Mutating a minibinder against a Sporichthya pyridoxamine 5'-phosphate oxidase family protein

The starting design is a 68-residue minibinder: KPLRYFGMDITEFIPKVERLIESTKRAVERAREEGRSGRAEALSMVLDSLQDFLATLKRRRAAERAAQ

Its target is a pyridoxamine 5'-phosphate oxidase family protein from Sporichthya, possibly a single domain of it: MSLPGSVVRHLDPLDEKTAMTLLAREQVGRLAFCMHGGPHIEVVNFVVVDGDVIFRIGVSAKLAALGRGGVFALQCDRINTGTRTGWTVTVQGPARTLSAEEVAALPIQPDPWAPGERPRVVCLTPRHIFGRVLSADE

Folding the sequences together gives this model.
């Protein structure tokens, strides 16, 4: 029995199949990477193709992070802040630039919503998949 | 070139999502039976997201058929 006015919160794992299925539904996420000794986060438009995360980047410092062999992460969520409930999905793994031939072979292209030149197409291969369910019981 | 979903075409993938939806519905029901109303609500948000995806997939399937 909880005390009057108390709330018990849980953060439970979400199985990988469900997590990847939720990710495949999404088109916008937060890409995380490291450069110049610090973390960076950017909103990206992406598609999931056969379990890989495909998105476009400009020719800027993101390419340098790829050249350093860094690990990239992408996160999506659905949170109801009023009830403090929802789910999150984070994937983490290596990324590489696709060749022009590989890009032409894609069944669907990532379509950036914002203007700007983004000639590079990147494939993030999830090696770790973190699904979580946030709940609050009273 | 039709989109592949984890090695499946859309006709194969839709039943997989439907099964996830059904198993999620059962998980919601179990949480309610156990008095875990907060968990039931959180799982209902997962369920809503899967149901939205299914609706999207059915629209994509219809669009693919119309383009043939």
């Amino acid at each position: 029995m909880s005390l009057p006015g108390s709330v018990v919160r849980h953060l439970d794992p979400l199985d990988e199949k469900t997590a990847m299925t939720l990710l495949a539904r999404e088109q916008v996420g937060r890409l995380a990477f490291c450069m110049h000794g610090g973390p960076h986060i950017e909103v990206v438009n992406f598609v999931v193709v056969d379990g890989d995360v495909i998105f476009r980047i400009g020719v800027s410092a993101k390419l340098a992070a790829l050249g350093r062999g860094g690990v990239f992460a992408l996160q999506c969520d659905r949170i109801n802040t009023g009830t403090r409930t929802g789910w999150t999905v984070t994937v983490q793994g290596p990324a590489r630039t696709l060749s022009a031939e590989e890009v032409a072979a894609l069944p669907i292209q990532p379509d950036p919503w914002a203007p700007g030149e983004r000639p590079r197409v990147v494939c993030l291969t999830p090696r770790h998949i973190f699904g979580r369910v946030l709940s609050a019981d009273e | 070139k039709p989109l592949r979903y984890f090695g499946m075409d859309i006709t194969e993938f839709i039943p997989k999502v439907e099964r996830l939806i059904e198993s999620t519905k059962r998980a919601v029901e179990r949480a309610r039976e156990e008095g875990r109303s907060g968990r039931a609500e959180a799982l209902s948000m997962v369920l809503d997201s899967l149901q939205d995806f299914l609706a999207t997939l059915k629209r994509r399937r219809a669009a693919e058929r119309a383009a043939q």

All structures and binding effects here are model predictions, and experiments might show otherwise.

The binder sits mainly on its second helix. Along it, Ala42, Met45, Val46 and Ser49 lie over target strands bearing Asn80, Trp87 and Ser135, while Leu50, Asp52 and Phe53 meet the target helix running through Thr21 and Arg25. Near the start of the second helix, binder Arg36 and Arg39 form salt bridges with target Asp137 and Asp12, respectively. The binder's N-terminal loop reaches target Asp50 and Pro107, and Leu20 of its first helix rests against target Lys17 and Thr21. Each step mutates the incumbent, the best design so far, and is compared with it. Mutations always refer to binder residues.

Step 1. Leu3Val, Ser37Arg and Phe53Ile together lower predicted affinity. In the incumbent, loop residue Leu3 lies against target Val49, Pro107 and Ile108, Ser37 grazes target Asp137 from the start of the second helix, and the Phe53 ring covers target Thr21, Ala24 and Arg25. The variant cannot be placed reliably, so its contacts are unknown. Shorter, branched side chains at 3 and 53 may cover less surface, but no single mutation can be blamed. The starting design stays.

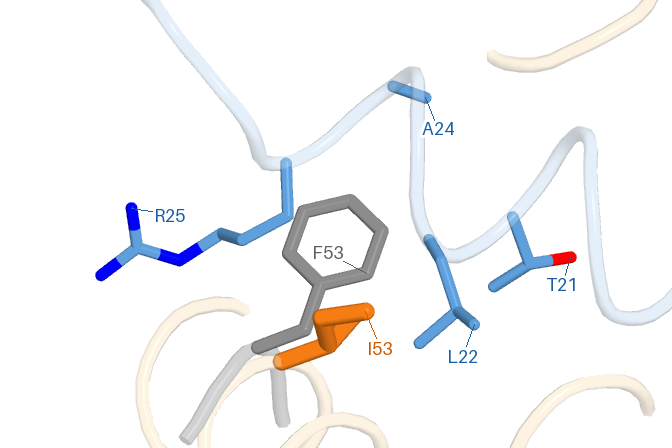
Phe53Ile beside target Thr21, Leu22, Ala24 and Arg25, with the old side chain gray, the new one orange and target residues blue. These views use one predicted model apiece and draw its polar contacts as dashes; the text counts only contacts that most of the models share.

Step 2. With Phe53Gln alone, computed binding goes down, and the position of the binder becomes uncertain. Phenylalanine offers a flat, nonpolar face to target Thr21, Ala24 and the aliphatic stretch of Arg25. A flexible amide probably makes a poor substitute on that patch. Phe53 is retained.

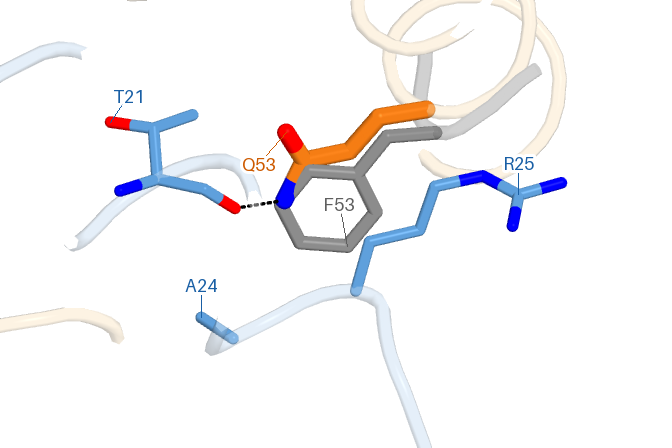
Phe53Gln with target Thr21, Ala24 and Arg25.

Step 3. The combination of Arg4Gly, Leu20Tyr and Phe53His is a poorer predicted binder. It removes the loop side chain that leans on target Asp50, puts a bulkier ring where Leu20 meets target Lys17 and Thr21, and gives position 53 a smaller, more polar ring. Any of these could cost contact, and with no dependable model of the complex their effects cannot be separated. None is kept.

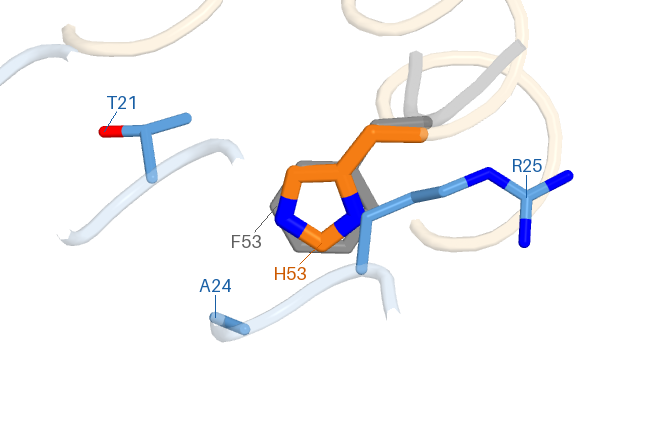
Phe53His near target Thr21, Ala24 and Arg25.

Step 4. Glu41Tyr leaves predicted affinity about the same. On the second helix, Glu41 touches and hydrogen-bonds to target Thr83. Tyrosine hydrogen-bonds to target Asn80 instead and lies against Thr83 and Thr85, while binder Arg36 picks up a contact with target His10. This looks like an even trade on a polar surface that can partner either side chain. The incumbent keeps Glu41.

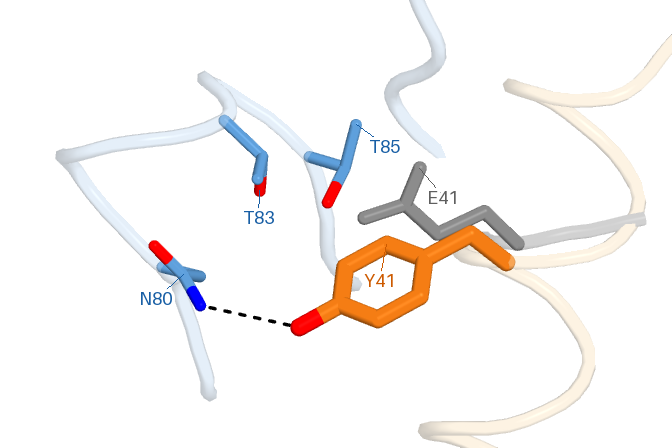
Glu41Tyr among target Asn80, Thr83 and Thr85.

Step 5. Arg4Asn is expected to reduce affinity. Arg4 lies against target Asp50, the residue that also hydrogen-bonds to the backbone of the binder's loop. No trustworthy placement emerges for the variant. Asparagine is shorter and neutral, so it may lose both reach and a general attraction to the acidic partner, although the incumbent shows no salt bridge here. Arg4 stays.

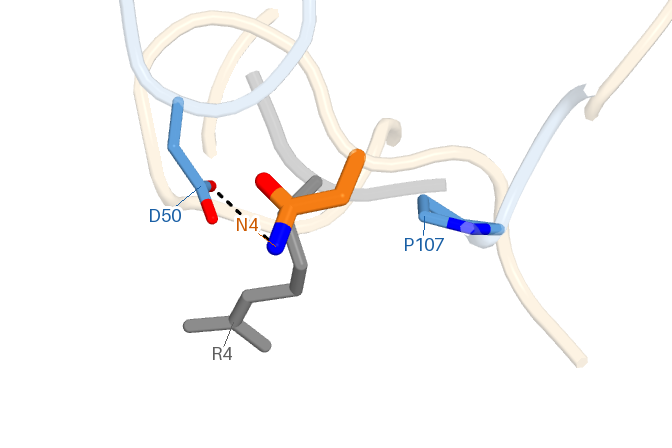
Arg4Asn with target Asp50 and Pro107.

Step 6. Predicted affinity is lower with Phe53Trp. The indole still covers target Thr21, Ala24 and Arg25, but the backbone hydrogen bond between binder Phe6 and target Asp50 disappears. Since Phe6 also touches target Ala24, the larger ring may be nudging the neighboring loop out of place. An aromatic side chain is apparently not sufficient in itself, and the mutation is dropped.

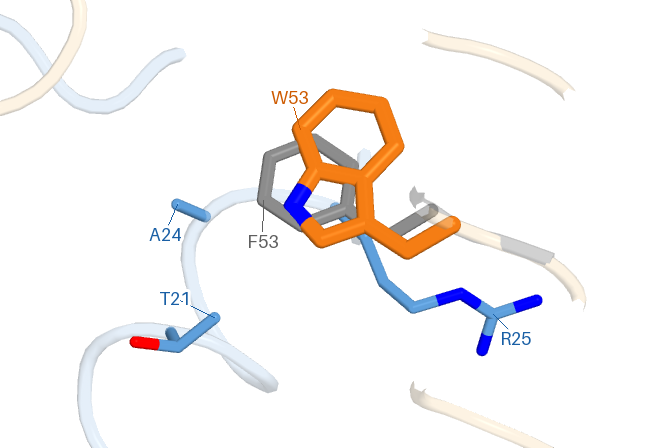
Phe53Trp against target Thr21, Ala24 and Arg25.

Step 7. Leu3Ile, Ser49Ala and Phe53Tyr together raise computed binding. Ile3 keeps target Pro107 but lets go of Val49 and Ile108. Ala49 gives up the serine's hydrogen bonds to target Arg25 and Trp87 and only brushes Leu22 and Arg25. Tyr53 covers the same target residues as phenylalanine. Farther off, binder Arg36 gains contact with target His10, a salt bridge to Asp12 and a hydrogen bond to Ser135.

The contacts at the mutated positions do not explain the gain. A slight reseating of the binder or alanine's preference for helices might contribute, but no mutation can be credited alone. All three enter the new incumbent.

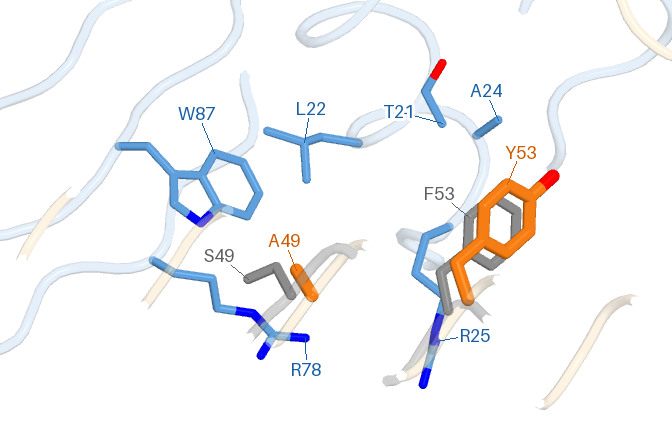
Phe53Tyr and Ser49Ala with target Thr21, Leu22, Ala24, Arg25, Arg78 and Trp87.

Step 8. Ala42Leu makes a far poorer predicted binder. From the second helix, the Ala42 methyl makes only light contact with target Thr85, Gly86, Val133, Leu134 and Ser135. That could mean either a pocket to fill or a place where the helix already runs close to the strands. The variant has no reliable docked position, which suggests that there is too little room for leucine. Ala42 remains.

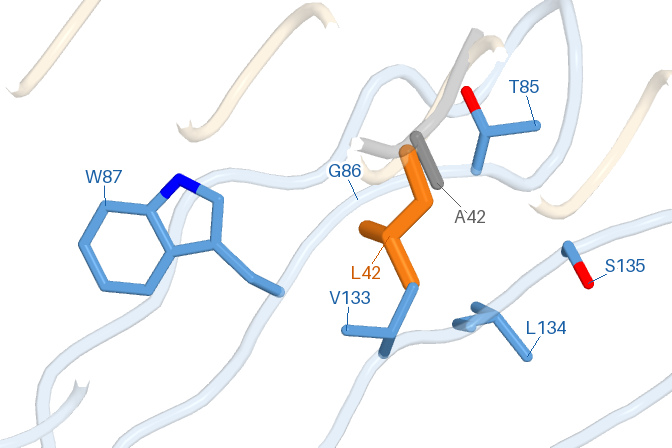
Ala42Leu, laid onto the incumbent's pose, with target Thr85, Gly86, Trp87, Val133, Leu134 and Ser135.

Step 9. Computed binding falls sharply with Ala42Gln, and the complex is again poorly defined. Glutamine is polar and more flexible than leucine, and could in principle hydrogen-bond near target Thr85 or Ser135. That both substitutions fare so badly points to size as the likely problem. The incumbent is unchanged.

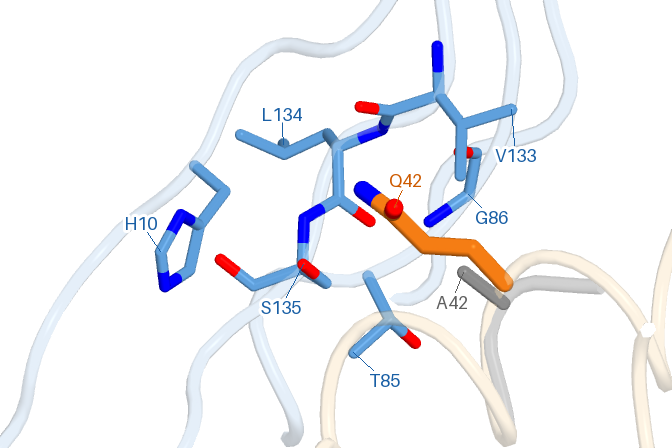
Ala42Gln, laid onto the incumbent's pose, near target His10, Thr85, Gly86, Val133, Leu134 and Ser135.

Step 10. Ile3Leu, Val46Leu and Tyr53Ala are together expected to reduce affinity greatly. The first restores the original residue beside target Pro107. The second lengthens a side chain that sits against target Leu22 and Trp87, and the third strips the ring from target Thr21, Ala24 and Arg25. The variant finds no convincing seat. Losing the ring is a plausible cause given step 2, but crowding at 46 could matter too. All three are discarded.

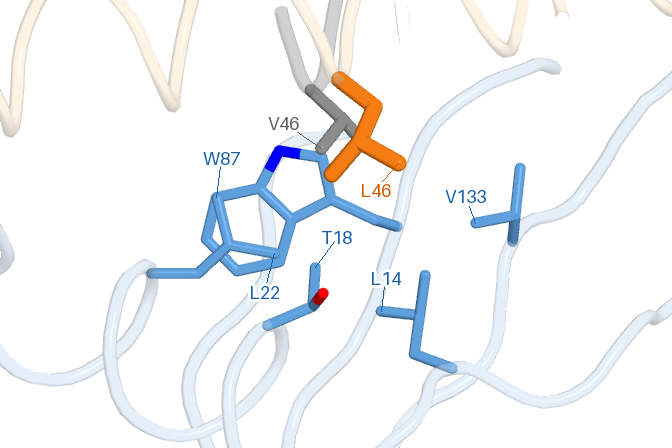
Val46Leu among target Leu14, Thr18, Leu22, Trp87 and Val133.

Step 11. Predicted affinity is higher with Lys16Gln. Lys16, on the first helix, has no persistent contact with the target, and glutamine only just reaches target Lys17. So faint a contact explains little. One possibility is that removing a positive charge eases repulsion from that target lysine. Gln16 is carried forward.

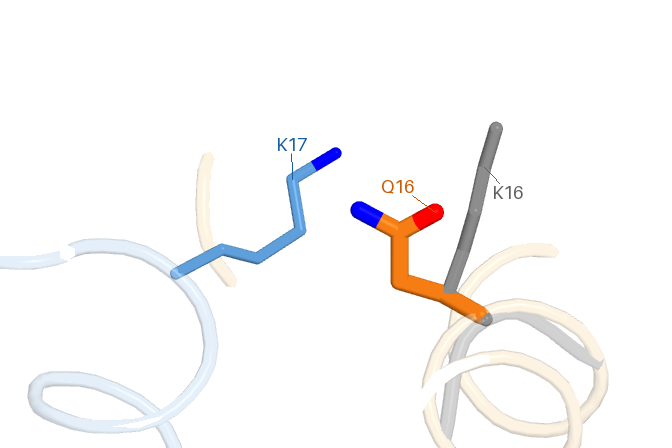
Lys16Gln near target Lys17.

Step 12. Pro2Ile leaves computed binding essentially unchanged. Both side chains merely skim target Pro107 from the tip of the binder's loop. Binder Phe6 adds a contact with target Val48, without evident benefit. Position 2 seems too peripheral for this swap to matter, and the incumbent keeps its proline.

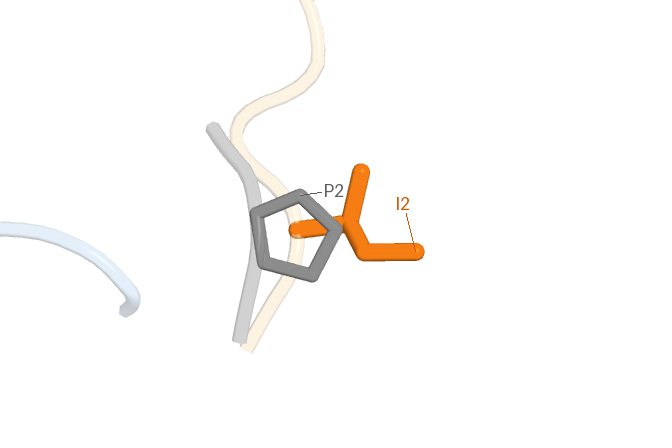
Pro2Ile, with no target residue close enough to be drawn.

Step 13. With Leu50Thr, predicted affinity is much lower. Leu50 reaches from the second helix to target Thr21 and Leu22. Threonine loses the former and scarcely reaches the latter, and binder Phe6 also loses its contact with target Ala24. The short, partly polar side chain probably leaves a gap in the hydrophobic center of the interface, and it is less suited to a helix. Leu50 is retained.

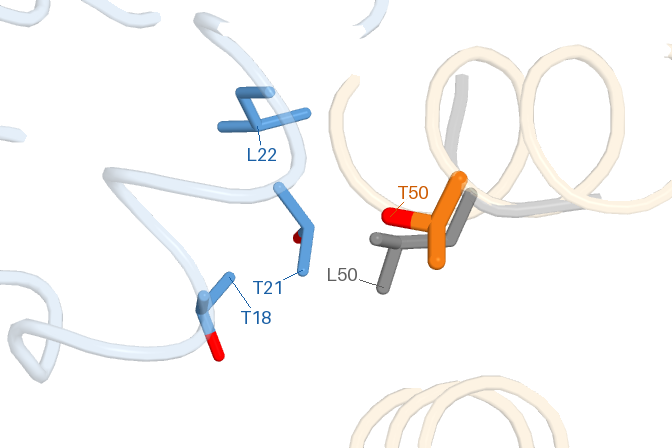
Leu50Thr facing target Thr18, Thr21 and Leu22.

Step 14. Ala49Asp is expected to enhance affinity. In the current incumbent, Ala49 touches target Arg25 and shares a backbone hydrogen bond with it. Aspartate preserves these, forms salt bridges with target Arg25 and Arg78, and restores the hydrogen bond to target Trp87 that serine made at the start. A carboxylate seems well matched to a site lined with arginines and an indole NH. Asp49 joins the incumbent.

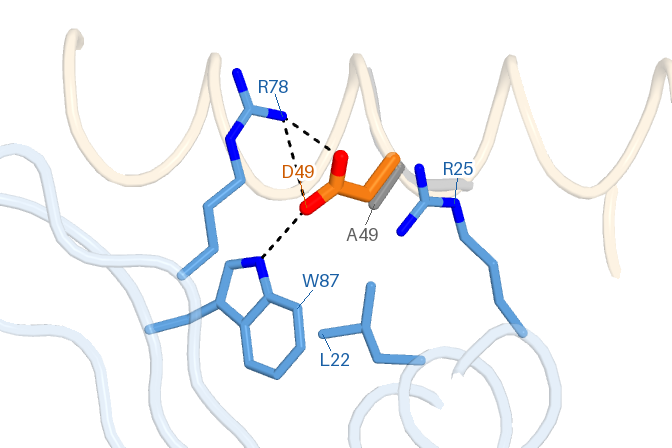
Ala49Asp with target Leu22, Arg25, Arg78 and Trp87.

Step 15. Arg36Leu, Arg39Asn and Ala42Tyr together send computed binding steeply down. In the incumbent, Arg36 forms a salt bridge with target Asp137, hydrogen-bonds to Ser135 and touches His10, while Arg39 pairs with target Asp12. The variant removes both charges and puts a large ring in place of the Ala42 methyl, and its binding mode is unresolved. Steps 8 and 9 suggest that bulk at 42 could be enough, so the value of the arginines is not isolated. The incumbent stands.

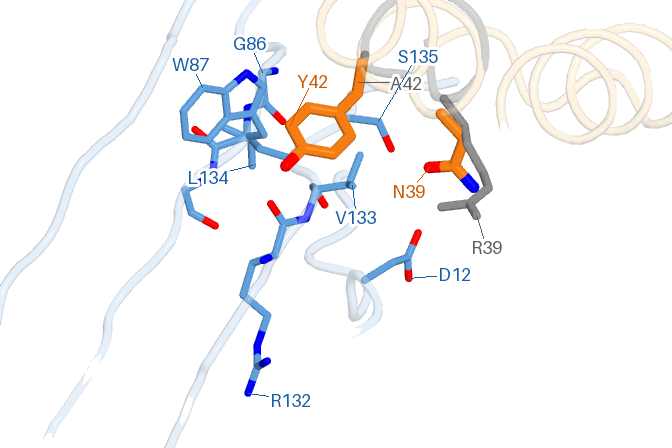
Ala42Tyr and Arg39Asn, laid onto the incumbent's pose, with target Asp12, Gly86, Trp87, Arg132, Val133 and Ser135.

Step 16. The Asp49Pro variant is a much poorer predicted binder. Proline touches target Leu22 but loses the salt bridges to Arg25 and Arg78 and the hydrogen bonds to Arg25 and Trp87. Elsewhere, binder Ala42 settles against target Ser135, Met45 gains a backbone hydrogen bond with target Trp87, and Leu43 leaves target Val133. Proline has no backbone NH, so it likely distorts the helix as well as removing the charge. Asp49 stays.

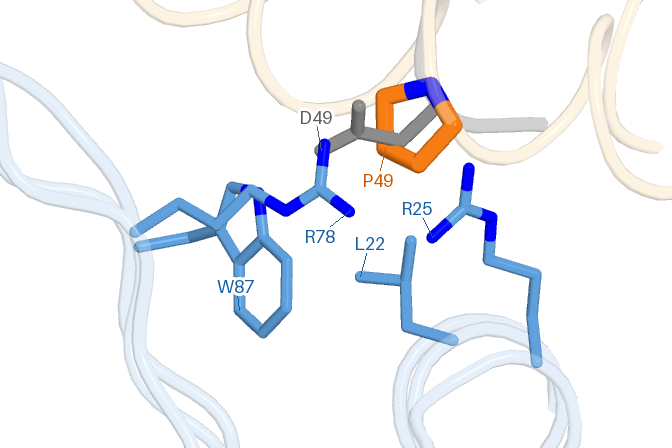
Asp49Pro beside target Leu22, Arg25, Arg78 and Trp87.

Step 17. Gly38Lys, Glu41His and Asp49Ser together give far lower predicted affinity. Where Gly38 makes a backbone hydrogen bond with target Asp137, Lys38 makes one with Glu138 and lies against Ala136 and Glu138. His41 still touches target Thr83 but moves its hydrogen bond to Thr85, which binder Ala42 now also contacts. Ser49 holds target Trp87 but loses Arg25 and Arg78, and binder Arg36 parts from target His10 and Asp137. Lost charge pairing in both regions may account for the drop, though the share of each mutation is unknown. None is adopted.

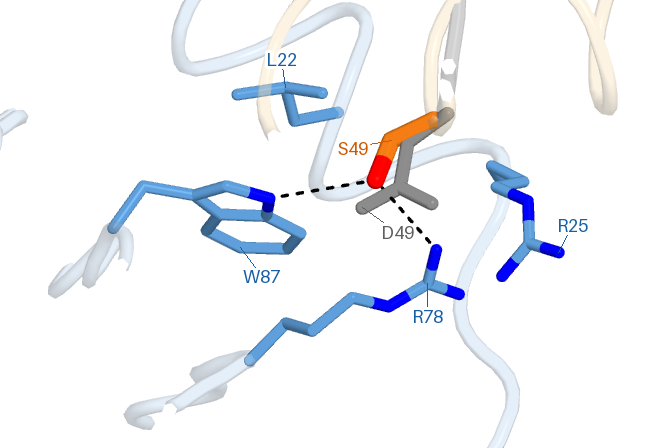
Asp49Ser with target Leu22, Arg25, Arg78 and Trp87.

The best design is the incumbent from step 14, which differs from the start by Leu3Ile, Lys16Gln, Ser49Asp and Phe53Tyr. Its predicted affinity is far higher than the starting design's, and its interface is modelled with confidence. Its sequence is: KPIRYFGMDITEFIPQVERLIESTKRAVERAREEGRSGRAEALSMVLDDLQDYLATLKRRRAAERAAQ

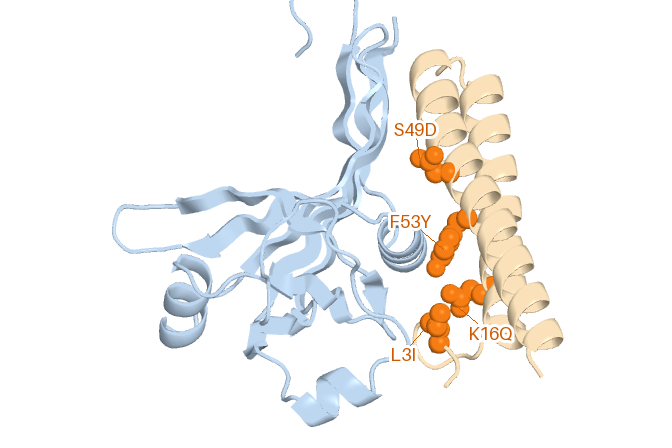
The whole final complex, with the target pale blue, the binder pale orange and the side chains that differ from the start as orange spheres.

For this target, the predictions favor a close-fitting helix with a nonpolar center and charged partners around it. Binder Met45, Val46 and Leu50 supply that center, against target Ile79, Trp87, Leu22 and Thr21. Position 50 appears to need leucine's nonpolar reach, and 42 a side chain as small as alanine. At 53, phenylalanine or tyrosine suits the patch of target Thr21, Ala24 and Arg25, while position 49 does best with aspartate facing target Arg25, Arg78 and Trp87. Binder Asp52 also pairs with target Arg25, and binder Arg36 and Arg39 with target Asp137 and Asp12, though none of these is tested alone.

Outside the main helix, the predictions favor keeping Arg4 and the loop's backbone hydrogen bonds to target Asp50, and prefer glutamine to lysine at binder position 16, near target Lys17. Binder positions 2 and 41 each tolerate the substitution tried alone there. The changes to avoid, by these predictions, are bulk at 42, proline at 49, a short polar residue at 50, asparagine at 4, and glutamine or tryptophan at 53.